# Minibinder mutations against a flavin reductase-like protein

A phenylalanine near the target's C-terminus offers a nonpolar face in a site otherwise rich in charged and polar side chains. The target is a flavin reductase-like domain-containing protein from the Terrabacteria group, and its partner is a 65-residue helical minibinder. All structures and binding changes here come from computation, not from experiment.

Target sequence: MDGRMFRNIAGRFATGVTVVTTINKQGRPVGMTANSFTSLSLDPPLVLFCIGKSASLFSDFMEASAFAVNILAAEQEALSRHFAAKEIDRFAGVSYLTAKTGSPILQDVLGYFDCQVEARYEGGDHIIMIGRVVDGQERDGAPLVFYGGKYGRLAG

Starting binder: MPTLTKEEKEELYDEGMWYALHYGQPNFREMMFKILKEFMGDKFNDEELEALIDVMSDYFDEVDQ

The predicted pose of the binder on its target:
């Protein structure tokens, strides 16, 4: 199966959008937009996301002991584009909070999971990052959606 | 100098966004060359595709501002 066909098929599965964040070895906040998030386990509480081995932040996430998953609200398309952009310093001018691990929690997100890294597994050209959830919150709102390579929102 | 239509830029942008969200923003030039080769490789040679990376880099900057 060629890459274009794979992407077209995968794009039929609508997802939410997240920004995954951590603090790098230099003590600086870093983050990237991702839609590979999946909840994994209730006991223990685990989540995962997948990061490509060619990602600009790959080494930062491989060296991290913690990360946060920030689930974006419908009105946060601009924040998603910002953390998906080819810019190096994505936290310039971005306010954030922390919870337990020090991983950045972005403002006004629909919800977050604050995680310690539990495990890493090989998945072809990606690494599966398993996070043990140590804190989290939700708020009311509608999700930002990604479908067919485009941003969208739930009807209604 | 090779050129892209507005519709082509929009489609290539969407493909680039899919890559960014799944690969965590790979090297832009490598990513965009692969996408351009897949979409436009029967229309442009490799040197022309390299020039189109710059066109798409400017388009991404415009859209993401």
């Amino acid at each position: 199966m060629d890459g274009r066909m794979f992407r077209n098929i995968a794009g039929r599965f609508a997802t939410g959008v997240t920004v995954v964040t951590t603090i790098n070895k230099q003590g600086r906040p870093v983050g990237m937009t991702a839609n590979s998030f999946t909840s994994l386990s209730l006991d223990p509480p685990l989540v995962l996301f997948c990061i490509g081995k060619s990602a600009s932040l790959f080494s930062d996430f491989m060296e991290a002991s913690a990360f946060a998953v920030n689930i974006l609200a419908a009105e946060q398309e601009a924040l998603s584009r910002h953390f998906a952009a080819k810019e190096i310093d994505r936290f310039a001018g971005v306010s954030y909070l922390t919870a337990k691990t020090g991983s950045p929690i972005l403002q006004d997100v629909l919800g977050y999971f604050d995680c310690q890294v539990e495990a890493r597994y090989e998945g072809g050209d990606h690494i599966i990052m398993i996070g043990r959830v140590v804190d989290g919150q939700e708020r009311d709102g509608a999700p930002l959606v990604f479908y067919g390579g485009k941003y969208g929102r739930l009807a209604g | 100098m090779p050129t892209l239509t507005k519709e082509e830029k929009e489609e290539l942008y969407d493909e680039g966004m899919w890559y960014a969200l799944h690969y965590g923003q790979p090297n832009f030039r490598e990513m965009m060359f692969k996408i351009l080769k897949e979409f436009m490789g029967d229309k442009f040679n490799d040197e022309e595709l390299e020039a189109l990376i710059d066109v798409m880099s400017d388009y991404f900057d415009e859209v993401d501002q």

Mutated residues always belong to the binder, and the residues they contact belong to the target.

## Isoleucine in place of Met17

Predicted affinity is level with that of the starting design. Met17, on the first helix, packs against the target's Phe146 and Tyr151, while the shorter, branched isoleucine reaches only Phe146. Binder Asp14 also loses its packing on Gly149 and Lys150. These losses appear affordable, and the start is retained.

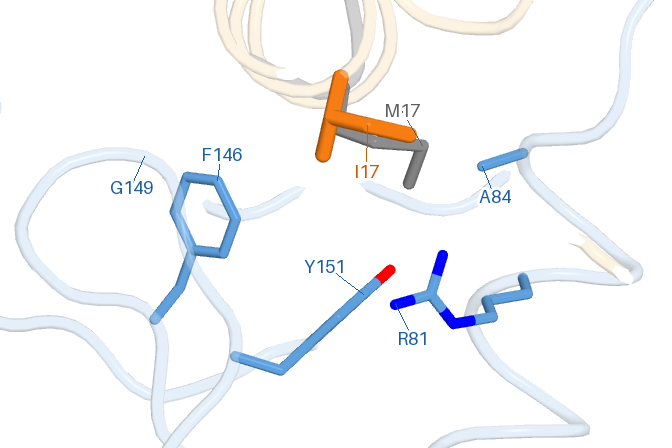
Isoleucine in place of Met17 near target Phe146 and Tyr151, with the old side chain gray, the new one orange and target residues blue. Throughout, dashed lines are the polar contacts of just the one model drawn; the discussion ignores those that don't recur across predictions.

## Glutamine in place of Leu21, serine in place of Gln25, asparagine in place of Val63

When these mutations are modeled, the complex is about as stable as before, so none is kept. Glutamine preserves Leu21's packing on target Thr33, Asn35 and Phe146 and its backbone bond to Asn35, and adds a hydrogen bond to Tyr151. In the loop after the first helix, serine trades Gln25's packing on Ala84 and Arg90 for hydrogen bonds to them. Polar gains may merely repay the cost of shedding water. Position 63, on the third helix, only grazes Arg81.

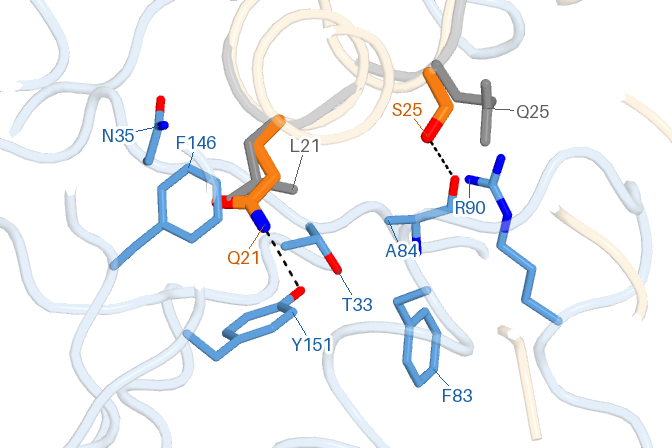
Glutamine in place of Leu21 and serine in place of Gln25, with target Thr33, Asn35, Ala84, Arg90 and Tyr151.

## Arginine in place of Tyr13, methionine in place of Leu21, leucine in place of Asn27

This combination appears detrimental to predicted binding and is dropped. It cannot be placed reliably on the target, so its contacts are unknown. Tyr13, on the first helix, hydrogen-bonds to target Arg81, which might repel an arginine, while loop residue Asn27 only brushes Ser54. No single mutation can be blamed.

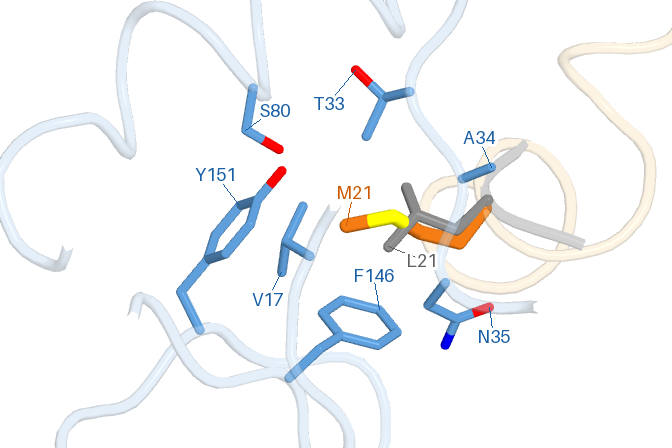
Methionine in place of Leu21, with target Val17, Thr33, Asn35 and Phe146.

## Alanine in place of Gln25, glutamate in place of Asp64

Set against the best design so far, this candidate is indistinguishable in predicted binding and is not adopted. Alanine keeps the backbone bond to target Ser56 and the packing on Ala84, but gives up Ala85 and Arg90. Binder Tyr23 gains a backbone bond to Gly52, and position 64 stays marginal to Arg81. Glutamine's long side chain seems dispensable.

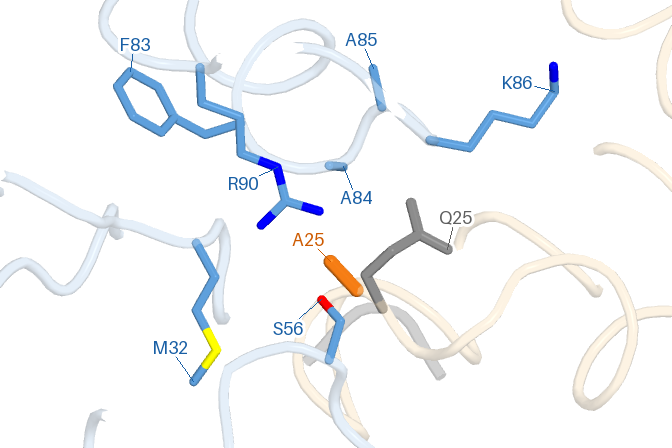
Alanine in place of Gln25, with target Ser56, Ala84, Ala85 and Arg90.

## Glutamine in place of His22, methionine in place of Tyr23

Computed affinity is flat, and the start stands. At the end of the first helix, glutamine loses His22's hydrogen bonds to target Asn35 and His126. Methionine loses Tyr23's bond to Asp125 but still packs on His126, and a new backbone bond to Gly52 may compensate.

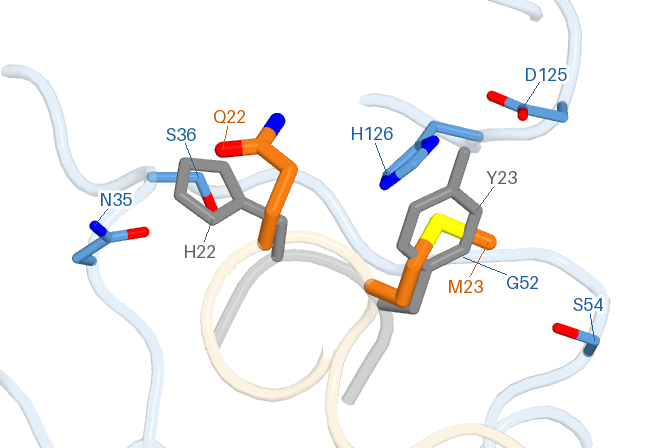
Glutamine in place of His22 and methionine in place of Tyr23, with target Asn35, Gly52, Asp125 and His126.

## Glutamine in place of Asp14, aspartate in place of Trp18 and of Leu21

Modeling these mutations destabilizes the complex and leaves its arrangement uncertain, so they are discarded. They remove Asp14's salt bridge to target Lys150, Trp18's packing on Arg7 and Ala10, and leucine's nonpolar contacts. Burying a carboxylate beside Phe146 could be costly, though any of the changes may contribute.

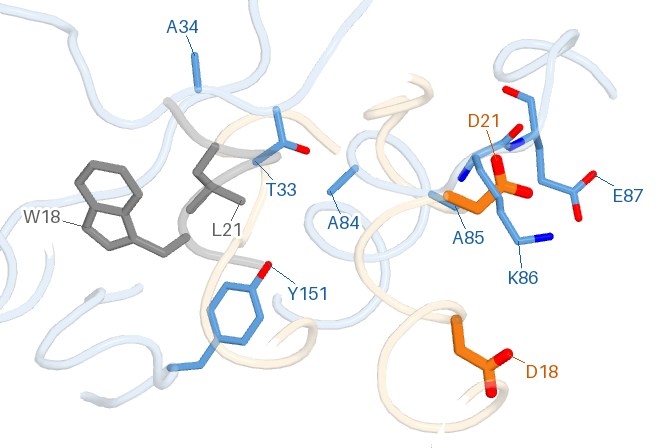
Aspartate in place of Trp18 and Leu21, laid onto the earlier design's pose, with target Thr33, Ala34 and Tyr151.

## Isoleucine in place of Met17, alanine in place of Gln25

The pair appears beneficial to predicted binding and becomes the best design so far. Isoleucine now packs on both Phe146 and Tyr151 of the target, and alanine sits against Ala84 while its backbone holds Ser56. Binder Tyr19 gains a hydrogen bond to Ser54, and Tyr23 settles onto Gly52. Both mutations featured in neutral candidates earlier, so together they may let the helix and loop seat more closely.

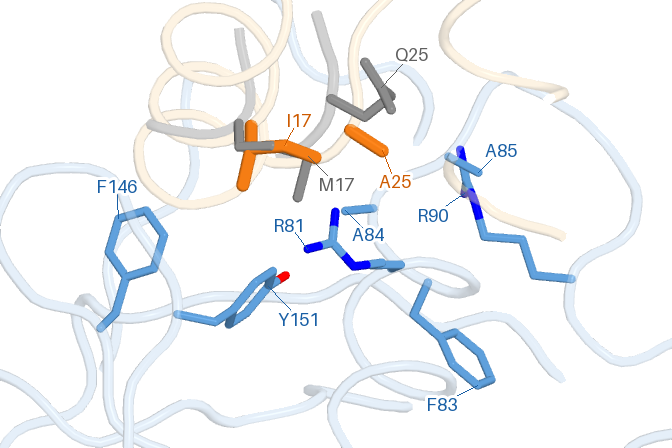
Isoleucine in place of Met17 and alanine in place of Gln25, with target Ala84, Phe146 and Tyr151.

## Lysine in place of His22

Compared with the best design so far, this candidate is predicted to bind better, and it is carried forward. Lysine keeps the backbone hydrogen bond to target His126 and adds packing against that residue, although binder Ala25 slips off Ala84. Its long, flexible chain plausibly fits along the ring better than histidine does.

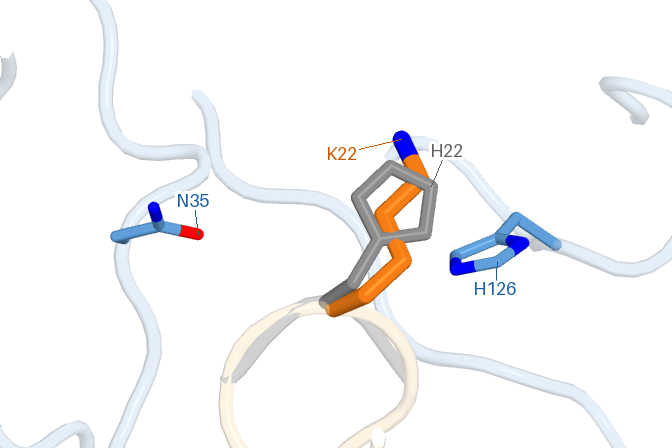
Lysine in place of His22, with target Asn35 and His126.

## Aspartate in place of Lys22, leucine in place of Ala25, alanine in place of Phe60

Predicted affinity drops sharply, no dependable binding arrangement emerges, and the candidate is rejected. Aspartate lacks the chain that lysine lays on target His126, and leucine may crowd the loop near Ser56. Phe60, on the third helix, has no consistent target contact here but could support the binder's fold.

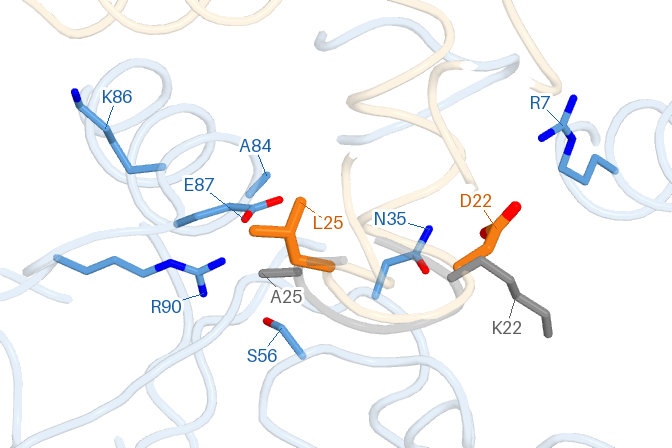
Aspartate in place of Lys22 and leucine in place of Ala25, with target Asn35, Ser56 and Ala84.

## Phenylalanine in place of Tyr13, asparagine in place of Trp18

In the model, the complex is strongly destabilized, so neither mutation is kept. Phenylalanine still packs on target Arg81 but has no hydroxyl to bond with it. Asparagine leaves Arg7, where tryptophan packed, for Phe146 and Gly149. Binder Tyr23 loses Gly52 and its bond to Asp125 and meets Arg7, suggesting that the helix has shifted.

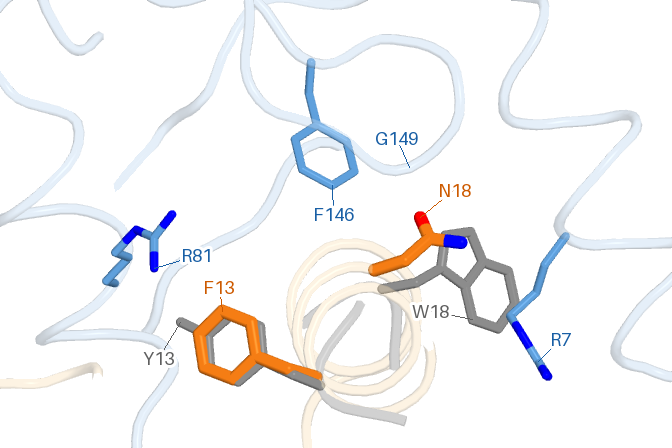
Phenylalanine in place of Tyr13 and asparagine in place of Trp18, with target Arg7, Arg81, Phe146 and Gly149.

## Histidine in place of Leu21, glutamate in place of Ala25

These mutations appear highly detrimental to predicted binding and are set aside. Without a trustworthy pose, the cause is uncertain. A rigid, polar ring may fit poorly between target Thr33 and Phe146, and glutamate brings charge to a loop that binds Ser56 through its backbone.

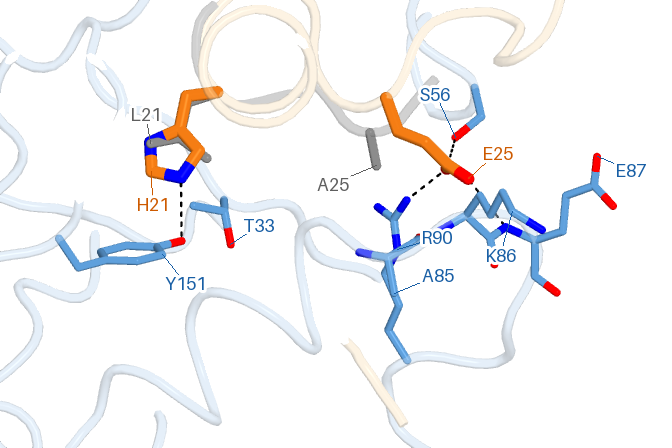
Histidine in place of Leu21 and glutamate in place of Ala25, with target Thr33, Ser56 and Tyr151.

## Glutamate in place of Lys6, tryptophan in place of Gly16

Against the best design so far, predicted binding is superior, and both first-helix mutations are adopted. Neither original residue has a lasting target contact, nor does Glu6. Tryptophan, whose ring nitrogen is a hydrogen-bond donor, reaches the backbone of target Ala84. Binder Ala25 regains Ala84, and the backbones of Pro26 and Asn27 bond to Ser56.

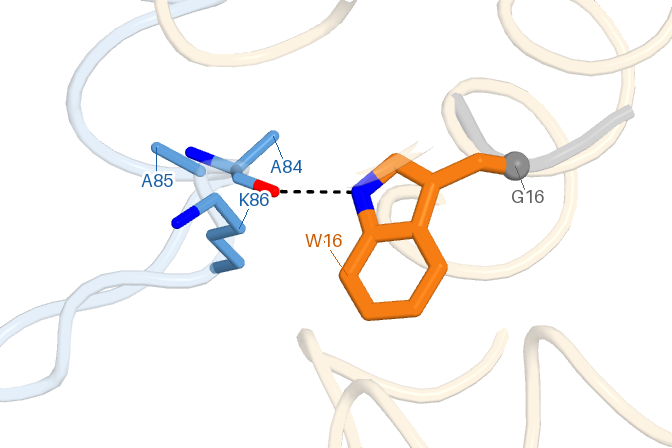
Tryptophan in place of Gly16, with target Ala84, Ala85 and Lys86.

## Arginine in place of Leu21, aspartate in place of Pro26

Computed affinity falls steeply, the pose is unresolved, and the candidate is dropped. Arginine would put a bulky charge where leucine packs on target Phe146. Removing proline may also loosen the loop that bonds to Ser56.

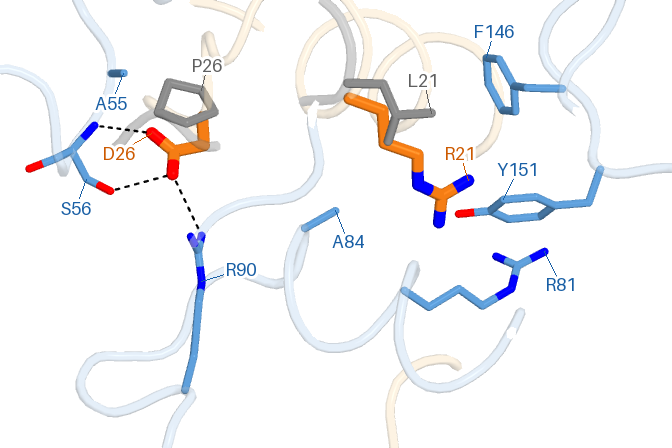
Arginine in place of Leu21 and aspartate in place of Pro26, with target Ser56, Phe146 and Tyr151.

## Alanine in place of Trp16

When this mutation is modeled, the complex is destabilized, so tryptophan stays. Alanine cannot reach target Ala84, and the loop contacts that arrived with tryptophan vanish, though binder Phe28 gains a backbone bond to Glu87. Since Glu6 is still present, the comparison isolates the value of the tryptophan side chain.

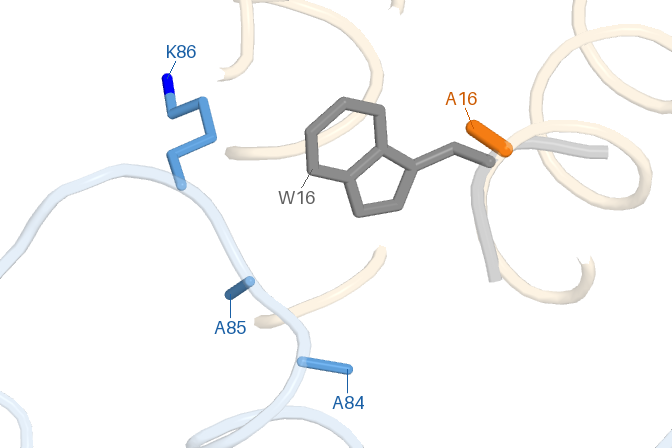
Alanine in place of Trp16, with target Ala84, Ala85 and Lys86.

## Lysine in place of Glu6, valine in place of Ala25, glutamate in place of Val63

This set appears very damaging to predicted binding and is not retained. Valine keeps alanine's contacts with target Ser56 and Ala84, but binder Pro26 and Asn27 lose their bonds to Ser56. Positions 6 and 63 stay clear of the target. Branching may strain the loop, but the contacts do not explain so large a loss.

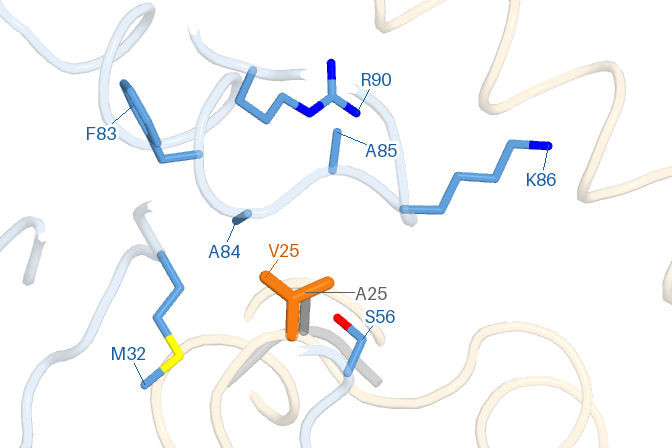
Valine in place of Ala25, with target Ser56, Phe83 and Ala84.

## Methionine in place of Leu21, lysine in place of Ala51, isoleucine in place of Val63

Set beside the best design so far, this candidate has stronger predicted binding and replaces it. Methionine keeps leucine's contacts and extends to target Val17 and Tyr151, as suits a flexible nonpolar chain. On the third helix, Lys51 makes no steady contact and Ile63 skims Arg81. Binder Asn27 and Phe28 gain bonds to Glu87, and Asp64 to His82, while Pro26 and Asn27 release Ser56. Methionine is a plausible contributor, but it is not isolated, and it also appeared in a weaker candidate alongside Arg13 and Leu27.

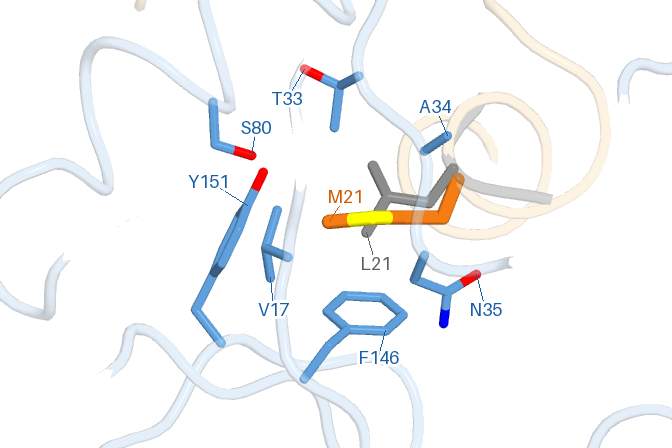
Methionine in place of Leu21, with target Val17, Thr33, Asn35, Phe146 and Tyr151.

## The resulting design

That candidate is the overall best, with a confidently modeled interface and far better predicted binding than the start. It carries Glu6, Trp16, Ile17, Met21, Lys22, Ala25, Lys51 and Ile63.

Final binder: MPTLTEEEKEELYDEWIWYAMKYGAPNFREMMFKILKEFMGDKFNDEELEKLIDVMSDYFDEIDQ

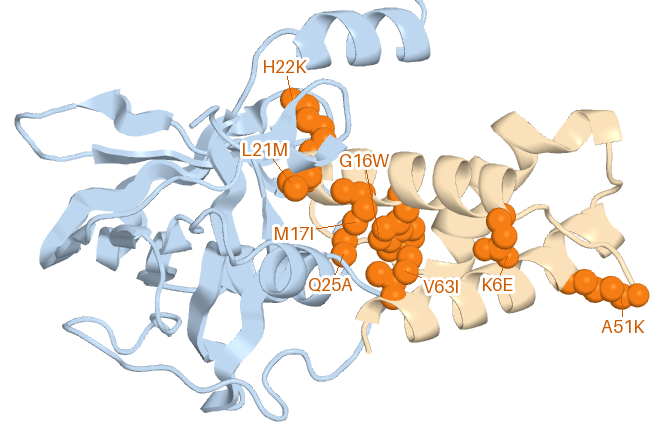
The final complex, with the target pale blue, the binder pale orange and side chains that differ from the start as orange spheres.

## What the predictions favor

The predictions favor nonpolar side chains at binder positions 17 and 21, covering the target's Phe146 and Tyr151. Single mutations support tryptophan at 16, reaching Ala84, and lysine at 22, lying along His126. Position 25 appears best kept small, with its backbone bound to Ser56.

Around this center, the preferred design keeps aromatic residues: Tyr13 on target Arg81, Trp18 on Arg7 and Tyr23 on Asp125 and His126. Acidic residues meet the target's positive charges, with Asp14 at Lys150, Glu15 and Glu38 at Arg7, and Asp61 at Lys86.

The predictions discourage charge or histidine at 21, branched or acidic residues at 25, and replacing Tyr13 or Trp18. These cautions all come from combined mutations, so the blame on each is provisional.